# Shaping a nanobody against a DUF317 domain

The starting design is a nanobody (VHH) with this sequence: EVQLLESGGGEVQPGGSLRLSCAASGFTIDSSRMSWYRQAPGKQREWVSTISLLGNTYYAESVKGRFTISRDNAKNTLYLQMSSLRAEDTAVYYCAKAKWPVGLGNFGESRYKYWGQGTLVTVKP

Its target is a DUF317 domain-containing protein from Actinomycetes, or possibly one domain of it: MDRRELFTLLRGSGVAESELWIEGVHEPRTSPTEFLFLRKGENGWDTGVAERGVWHVITSSPDEDTACARLLRLAQP

Predicted complex (target, then binder):
Amino acid sequence: MDRRELFTLLRGSGVAESELWIEGVHEPRTSPTEFLFLRKGENGWDTGVAERGVWHVITSSPDEDTACARLLRLAQP
Amino acid sequence: EVQLLESGGGEVQPGGSLRLSCAASGFTIDSSRMSWYRQAPGKQREWVSTISLLGNTYYAESVKGRFTISRDNAKNTLYLQMSSLRAEDTAVYYCAKAKWPVGLGNFGESRYKYWGQGTLVTVKP
Repeated sequence: MDRRELFTLLRGSGVAESELWIEGVHEPRTSPTEFLFLRKGENGWDTGVAERGVWHVITSSPDEDTACARLLRLAQP
Repeated sequence: EVQLLESGGGEVQPGGSLRLSCAASGFTIDSSRMSWYRQAPGKQREWVSTISLLGNTYYAESVKGRFTISRDNAKNTLYLQMSSLRAEDTAVYYCAKAKWPVGLGNFGESRYKYWGQGTLVTVKP
């Protein structure tokens, strides 16, 4: 799974665009107060939650497929 | 199965204090956004307080400085400590679990999938 597939799946499951930040796919220029993110990290990809302008990494993954699976799991109801 | 059970409601004099509890099962309480709502007789259910996935706390203006939301991860329990209670705080109080771990800018009821049965708080004149 790549980041474009991830974005499509999350939107289809009911996660709002303002609640997502996915590097290279969906980077809203307005800074929402809270969102799930997937971004490039030092040693792969970082998955986490941003709140009050602070980005908190929950999991780092060595490849995009693993990172996307982590974000999808984090977004499960 | 996700279940939420509120307790700790009762009658109290103005200026008094109560602590509400919400025992959670079927999920780990620190893995979700949790909120308290209340519904006074004849009114719409209104948001009271939220604790985020990261433990940050948020309050409606009407309760700010008087109410404190907290959680105890070892007991899997959400709390609402209420102080300086007023007649307008009389309501059924509900514990709620969000559908998603984010979305603090939107505290609408539709963002919450699981609700408790409620506990009545009555502030006597």

Numbering runs sequentially along each chain and follows no antibody scheme. Every structure here, and every verdict on whether a change helps, harms or preserves binding, is computed rather than measured.

The nanobody sits on the target through two loops. In CDR2, S52, N56 and Y58 hydrogen-bond to target E51, while Y58 and the backbone of T57 bond to target R52, and L54 rests on target H56. In CDR3, W100, P101 and V102 cover a largely nonpolar surface that includes target V15, F35, L36 and A75. The backbone of G103 and L104 bonds to target E34, and R111 forms a salt bridge with target E19.

Each candidate is built from the best design so far, called the reference, and compared with it.

## CDR3 near target T33, E34 and L36

What does G105->Q do in CDR3? Predicted binding stays about the same, and the reference stands. The glycine only grazes target T33, so there may be little to lose here, although the model cannot place the glutamine candidate reliably.

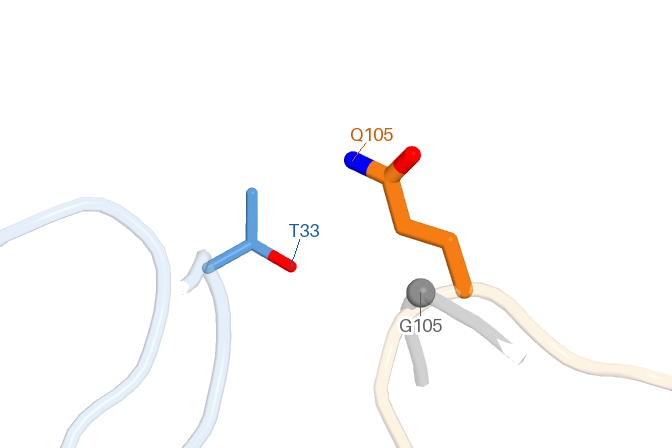
G105->Q is shown near target T33, with the old side chain in gray, the new one in orange and the target in blue. These views use one predicted model apiece and draw its polar contacts as dashes; the text goes by what most predictions agree on, which may be fewer bonds.

How does the neighboring change L104->G fare? It outperforms the reference in silico and is carried forward. Leucine both packs against target E34 and bonds to it through the backbone, whereas glycine keeps only the bond. The nonpolar side chain seems dispensable beside this charged residue, and glycine's flexibility may let the loop settle more comfortably.

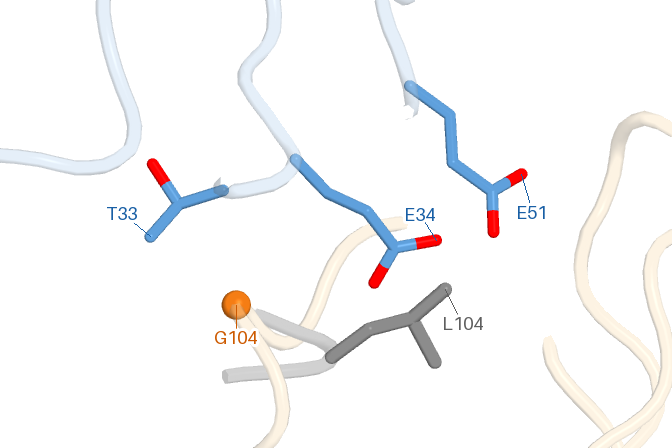
L104->G is shown with target T33, E34 and E51.

What about P101->A/G104->L, both in CDR3? This candidate is a poorer predicted binder. In the reference, P101 lies against target L36 and L74 and G104 bonds to target E34, but the candidate has no dependable pose. Restoring leucine undoes the previous gain, so the cost of giving up proline's rigid, nonpolar ring cannot be read separately.

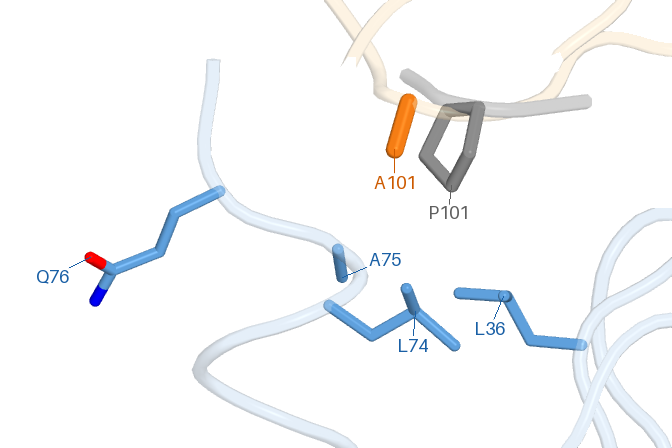
P101->A is shown with target L36, L74, A75 and Q76.

## The target's E51 strand and the CDR3 loop

How does CDR2 respond to S52->V/L54->Q? The calculation strongly disfavors the pair. S52 normally bonds to target E51, and L54 packs against target V49 and H56. Valine has no hydroxyl for that bond, and glutamine puts a polar group where leucine was packing. Either could be responsible, and the new arrangement is too uncertain to inspect.

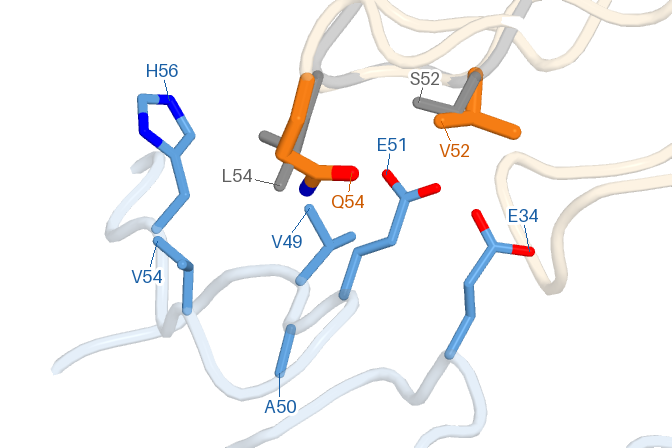
S52->V/L54->Q is laid onto the reference pose, near target V49, E51 and H56.

Does G108->S, farther along CDR3, make a difference? By the model, binding is about as likely as before, so the reference stays. Neither residue holds a steady contact with the target. Elsewhere, binder L53 gains packing with target I58 and binder Y114 with target P77, without a clear benefit.

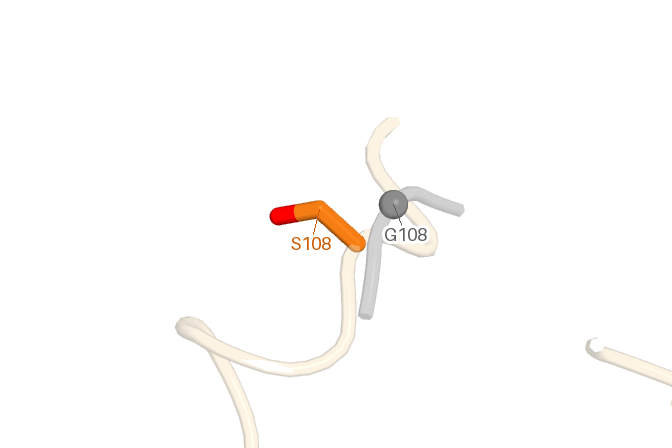
G108->S is shown with no target residue near enough to draw.

What follows from P101->G/G105->K/R111->G in CDR3? Together they are predicted to impair binding greatly. The glycines remove both the ring that meets target L36 and L74 and the positive charge paired with target E19, while lysine enters a position with no steady contact. No reliable pose emerges. Lost interactions and a floppier loop are plausible causes, but no one change can be blamed.

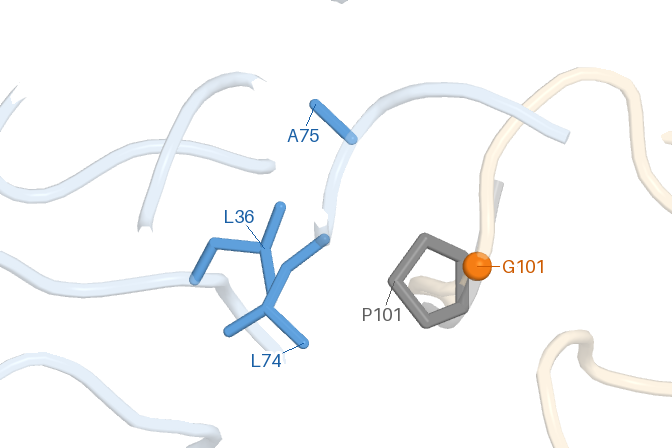
P101->G is shown with target L36, L74 and A75.

What is the effect of Y58->D in CDR2? The candidate underperforms in silico. Tyrosine bonds to target E51 and R52 and lays its ring against the arginine; with aspartate, the model finds no convincing placement. An acid might seem a natural partner for R52, but it is shorter, offers no ring and may be repelled by E51.

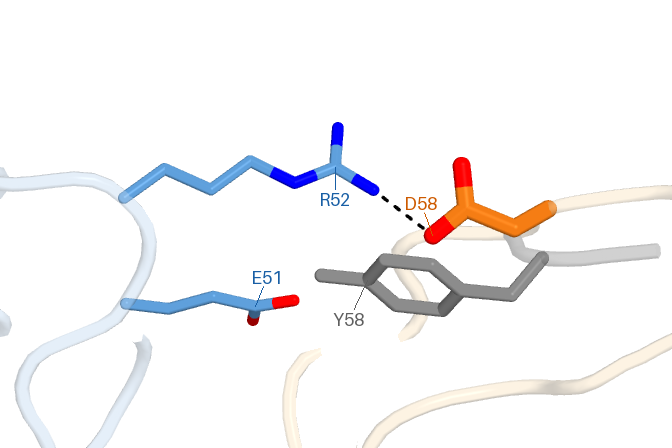
Y58->D is shown with target E51 and R52.

## CDR1 and the target's nonpolar surfaces

How does S32->A/L53->Y/G108->S, with one change in each CDR, compare? It is a better predicted binder and becomes the reference. Where L53 only brushes target V49 and I58, Y53 packs against both, as a broad ring can on a nonpolar strand surface. Binder positions 32 and 108 have no steady contact before or after. Since G108->S was neutral alone, tyrosine is the likeliest contributor, though this candidate does not isolate it.

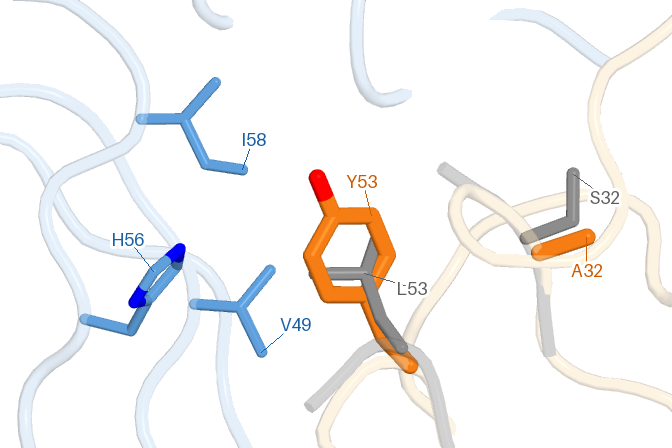
S32->A/L53->Y is shown with target V49, H56 and I58.

What happens with Y58->H/W100->K/P101->L, across CDR2 and CDR3? Binding becomes far less likely, by the model. In the reference, Y58 engages target E51 and R52, W100 covers target G14, V15 and A75 while bonding to E19, and P101 meets target L36 and L74. The candidate cannot be placed with confidence. Lysine seems a poor match for the surface beneath the tryptophan, but all three sites are disturbed at once.

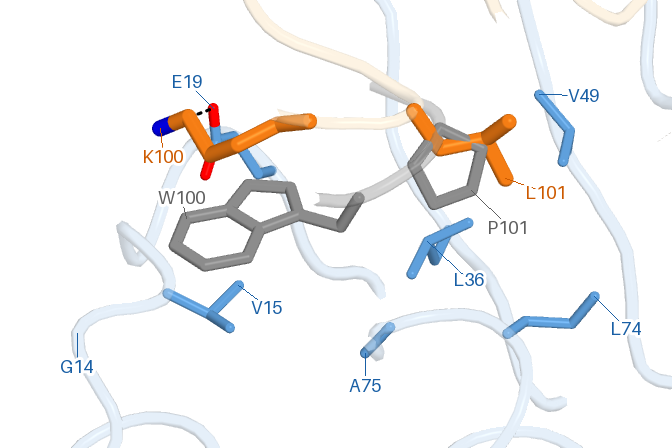
W100->K/P101->L is shown with target G14, V15, E19, L36, V49, L74 and A75.

And I29->V/K113->A, in CDR1 and CDR3? The calculation favors this pair, and both changes join the reference. Position 29 has no steady target contact with either side chain, and position 113 only skims target P77 before and after. Binder Y114 gains packing against P77, while binder P101 trades target L74 for V49. A subtle loop adjustment is possible, but these contacts do not clearly explain the gain.

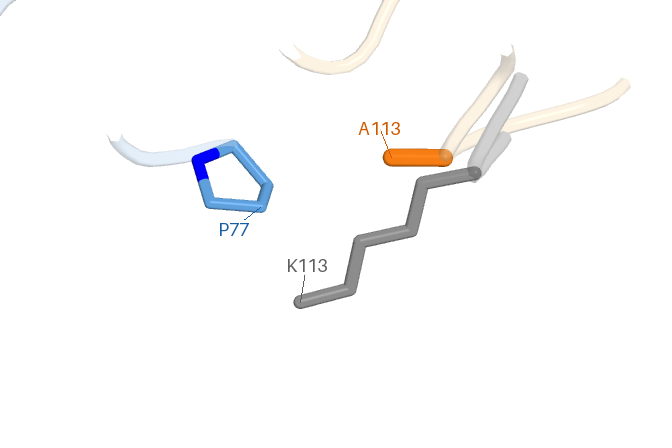
K113->A is shown beside target P77.

## Around target E34

What does G103->L do in CDR3? It makes a far poorer predicted binder. The backbone bond to target E34 survives, binder L54 gains packing with target V49, and binder Y114 loses target P77. Those shifts hardly account for so large a drop. The loop may need a backbone shape or a close fit that glycine allows and leucine does not.

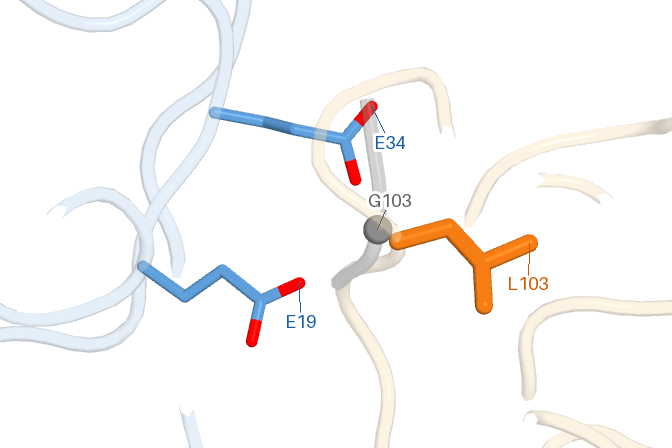
G103->L is shown with target E19 and E34.

How does the same loop take G104->F/A113->K? The candidate underperforms by a wide margin in silico. F104 lies against target T33 and loses the backbone bond to target E34, while K113 packs against target P77. Binder W100 trades its bond with target E19 for one to the backbone of A75, binder P101 regains target L74, and binder L54 leaves target E51. The bulky ring may displace the loop, but the candidate also reverses part of an earlier favored pair.

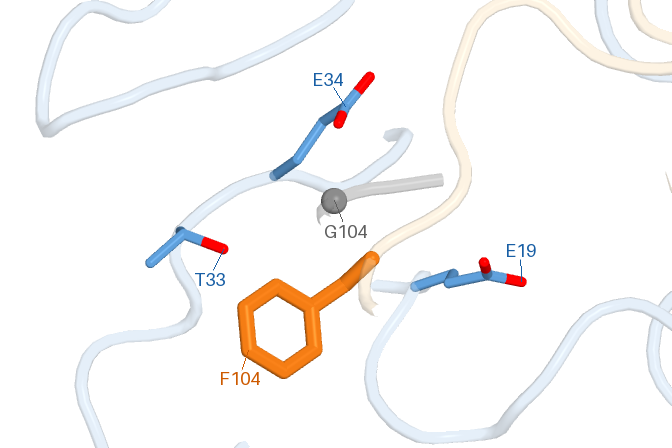
G104->F is shown with target E19, T33 and E34.

What comes of S52->Y/G104->R, in CDR2 and CDR3? A large loss of binding is predicted. The original residues are both small, with S52 bonding to target E51 and G104 to target E34, and their replacements yield no trustworthy pose. Crowding at either site may outweigh any attraction between arginine and the target's acids.

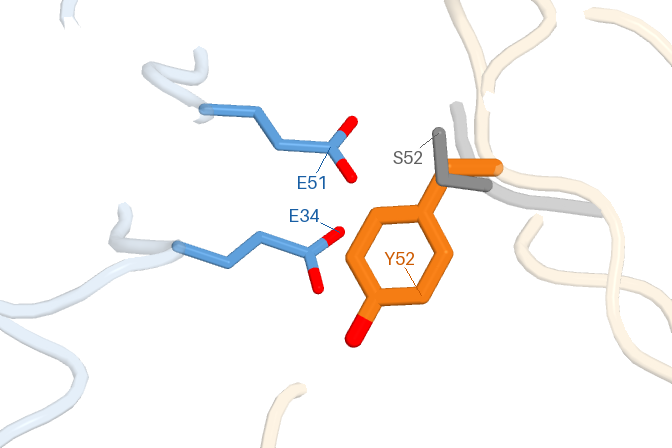
S52->Y is laid onto the reference pose, with target E34 and E51.

## Target E19 and the V49 and I58 patch

Where does Y53->V/R111->Y, again in CDR2 and CDR3, leave the design? It is much less likely to bind, by the model. V53 still touches target V49 but no longer reaches I58. Y111 replaces the salt bridge to target E19 with a hydrogen bond, and binder W100 loses its own bond to E19. Binder L54 picks up target V54, which apparently cannot make up for the reduced cover, the lost charge pairing, or both.

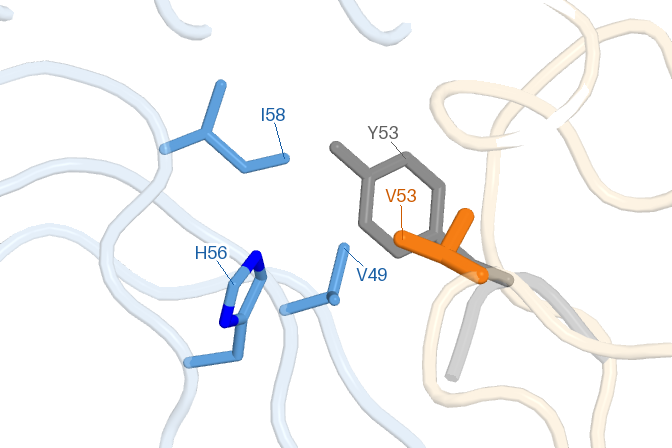
Y53->V is shown with target V49, H56 and I58.

What if CDR3 carries W100->F/G104->F? The calculation disfavors it. F100 still covers target G14, V15 and A75, but lacks tryptophan's ring NH and loses the bond to target E19. This time F104 keeps the backbone bond to target E34 and packs against it too. Binder P101 shifts from target V49 to L74, and binder L54 leaves target E51. The missing bond and the added bulk at 104 are both plausible costs.

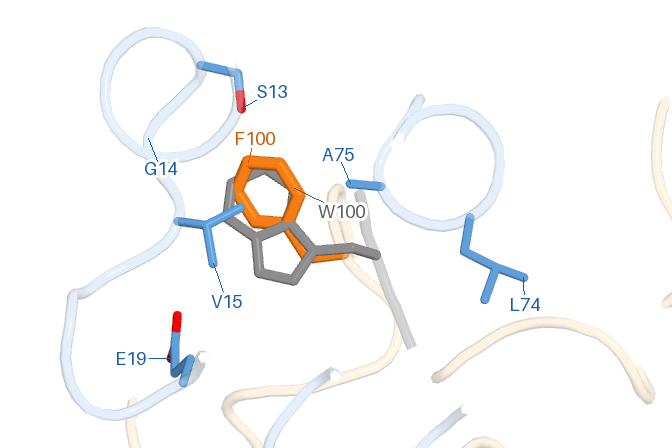
W100->F is shown with target S13, G14, V15, E19, L74 and A75.

How does Y53->F/V102->T/G104->L fare across CDR2 and CDR3? It falls far below the reference in silico. F53 keeps target I58 but loses V49. T102 also loses V49, retaining valine's packing against target E19, E34, F35 and L36 and adding a bond to E19. L104 keeps its backbone bond and adds packing against target E34 and E51, while binder Y114 loses target P77. Extra contacts need not help: uncovering V49, placing a hydroxyl among nonpolar residues or restoring leucine may each cost more.

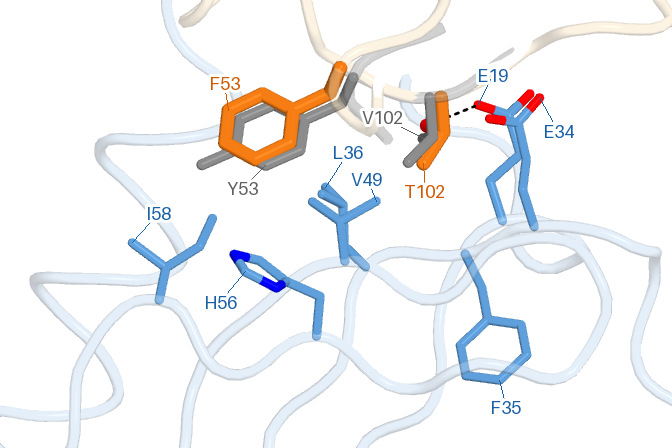
Y53->F/V102->T is shown with target E19, E34, F35, L36, V49, H56 and I58.

What does R33->N/Y53->H do in CDR1 and CDR2? It is predicted to impair binding severely. Binder R33 only brushes target E34, while Y53 lies across target V49 and I58; the candidate's own pose is unresolved. The smaller, more polar histidine may suit that patch poorly, and removing arginine may weaken attraction to the nearby acid, but the two effects cannot be separated.

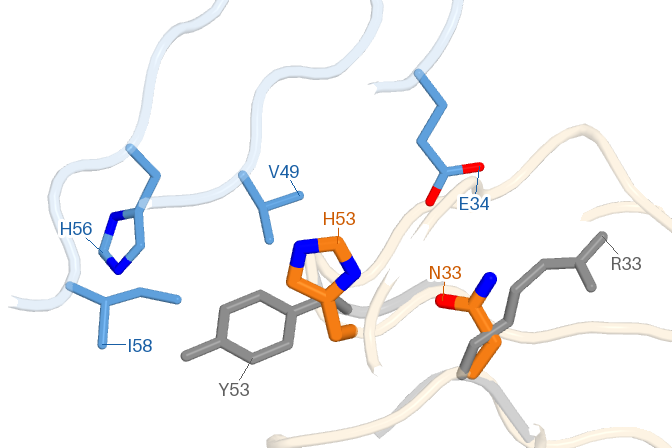
R33->N/Y53->H is laid onto the reference pose, with target E34, V49, H56 and I58.

## The whole interface

The best design carries I29->V/S32->A/L53->Y/L104->G/G108->S/K113->A. It is a far better predicted binder than the start, and its interface is modelled with confidence.

Its sequence is: EVQLLESGGGEVQPGGSLRLSCAASGFTVDSARMSWYRQAPGKQREWVSTISYLGNTYYAESVKGRFTISRDNAKNTLYLQMSSLRAEDTAVYYCAKAKWPVGGGNFSESRYAYWGQGTLVTVKP

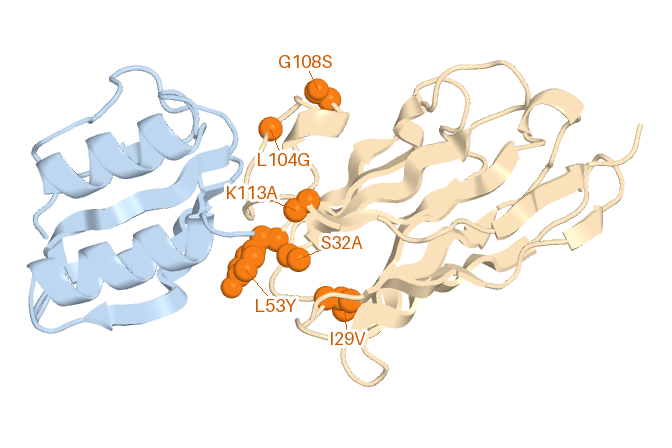
The final complex is shown with the target in pale blue, the binder in pale orange and the side chains that differ from the start as orange spheres.

In CDR2, the predictions favor hydrogen-bonding side chains around target E51 and R52: a small serine at 52, asparagine at 56 (never varied here) and tyrosine rather than aspartate at 58. Beside them, tyrosine at 53 spans target V49 and I58.

In CDR3, they favor W100, P101 and V102 over the target's nonpolar surface, with the tryptophan NH and a positive R111 meeting target E19. Glycine is preferred at 103 and 104, where the backbone binds target E34, and single changes support both choices. Binder K99 and Y114 add packing against target P77.

By these predictions, the clearest things to avoid are bulk at 103 or 104 and an acid at 58. Combined changes also argue, less directly, against enlarging 52, shrinking 53, replacing the nonpolar run from 100 to 102, or removing the charge at 111.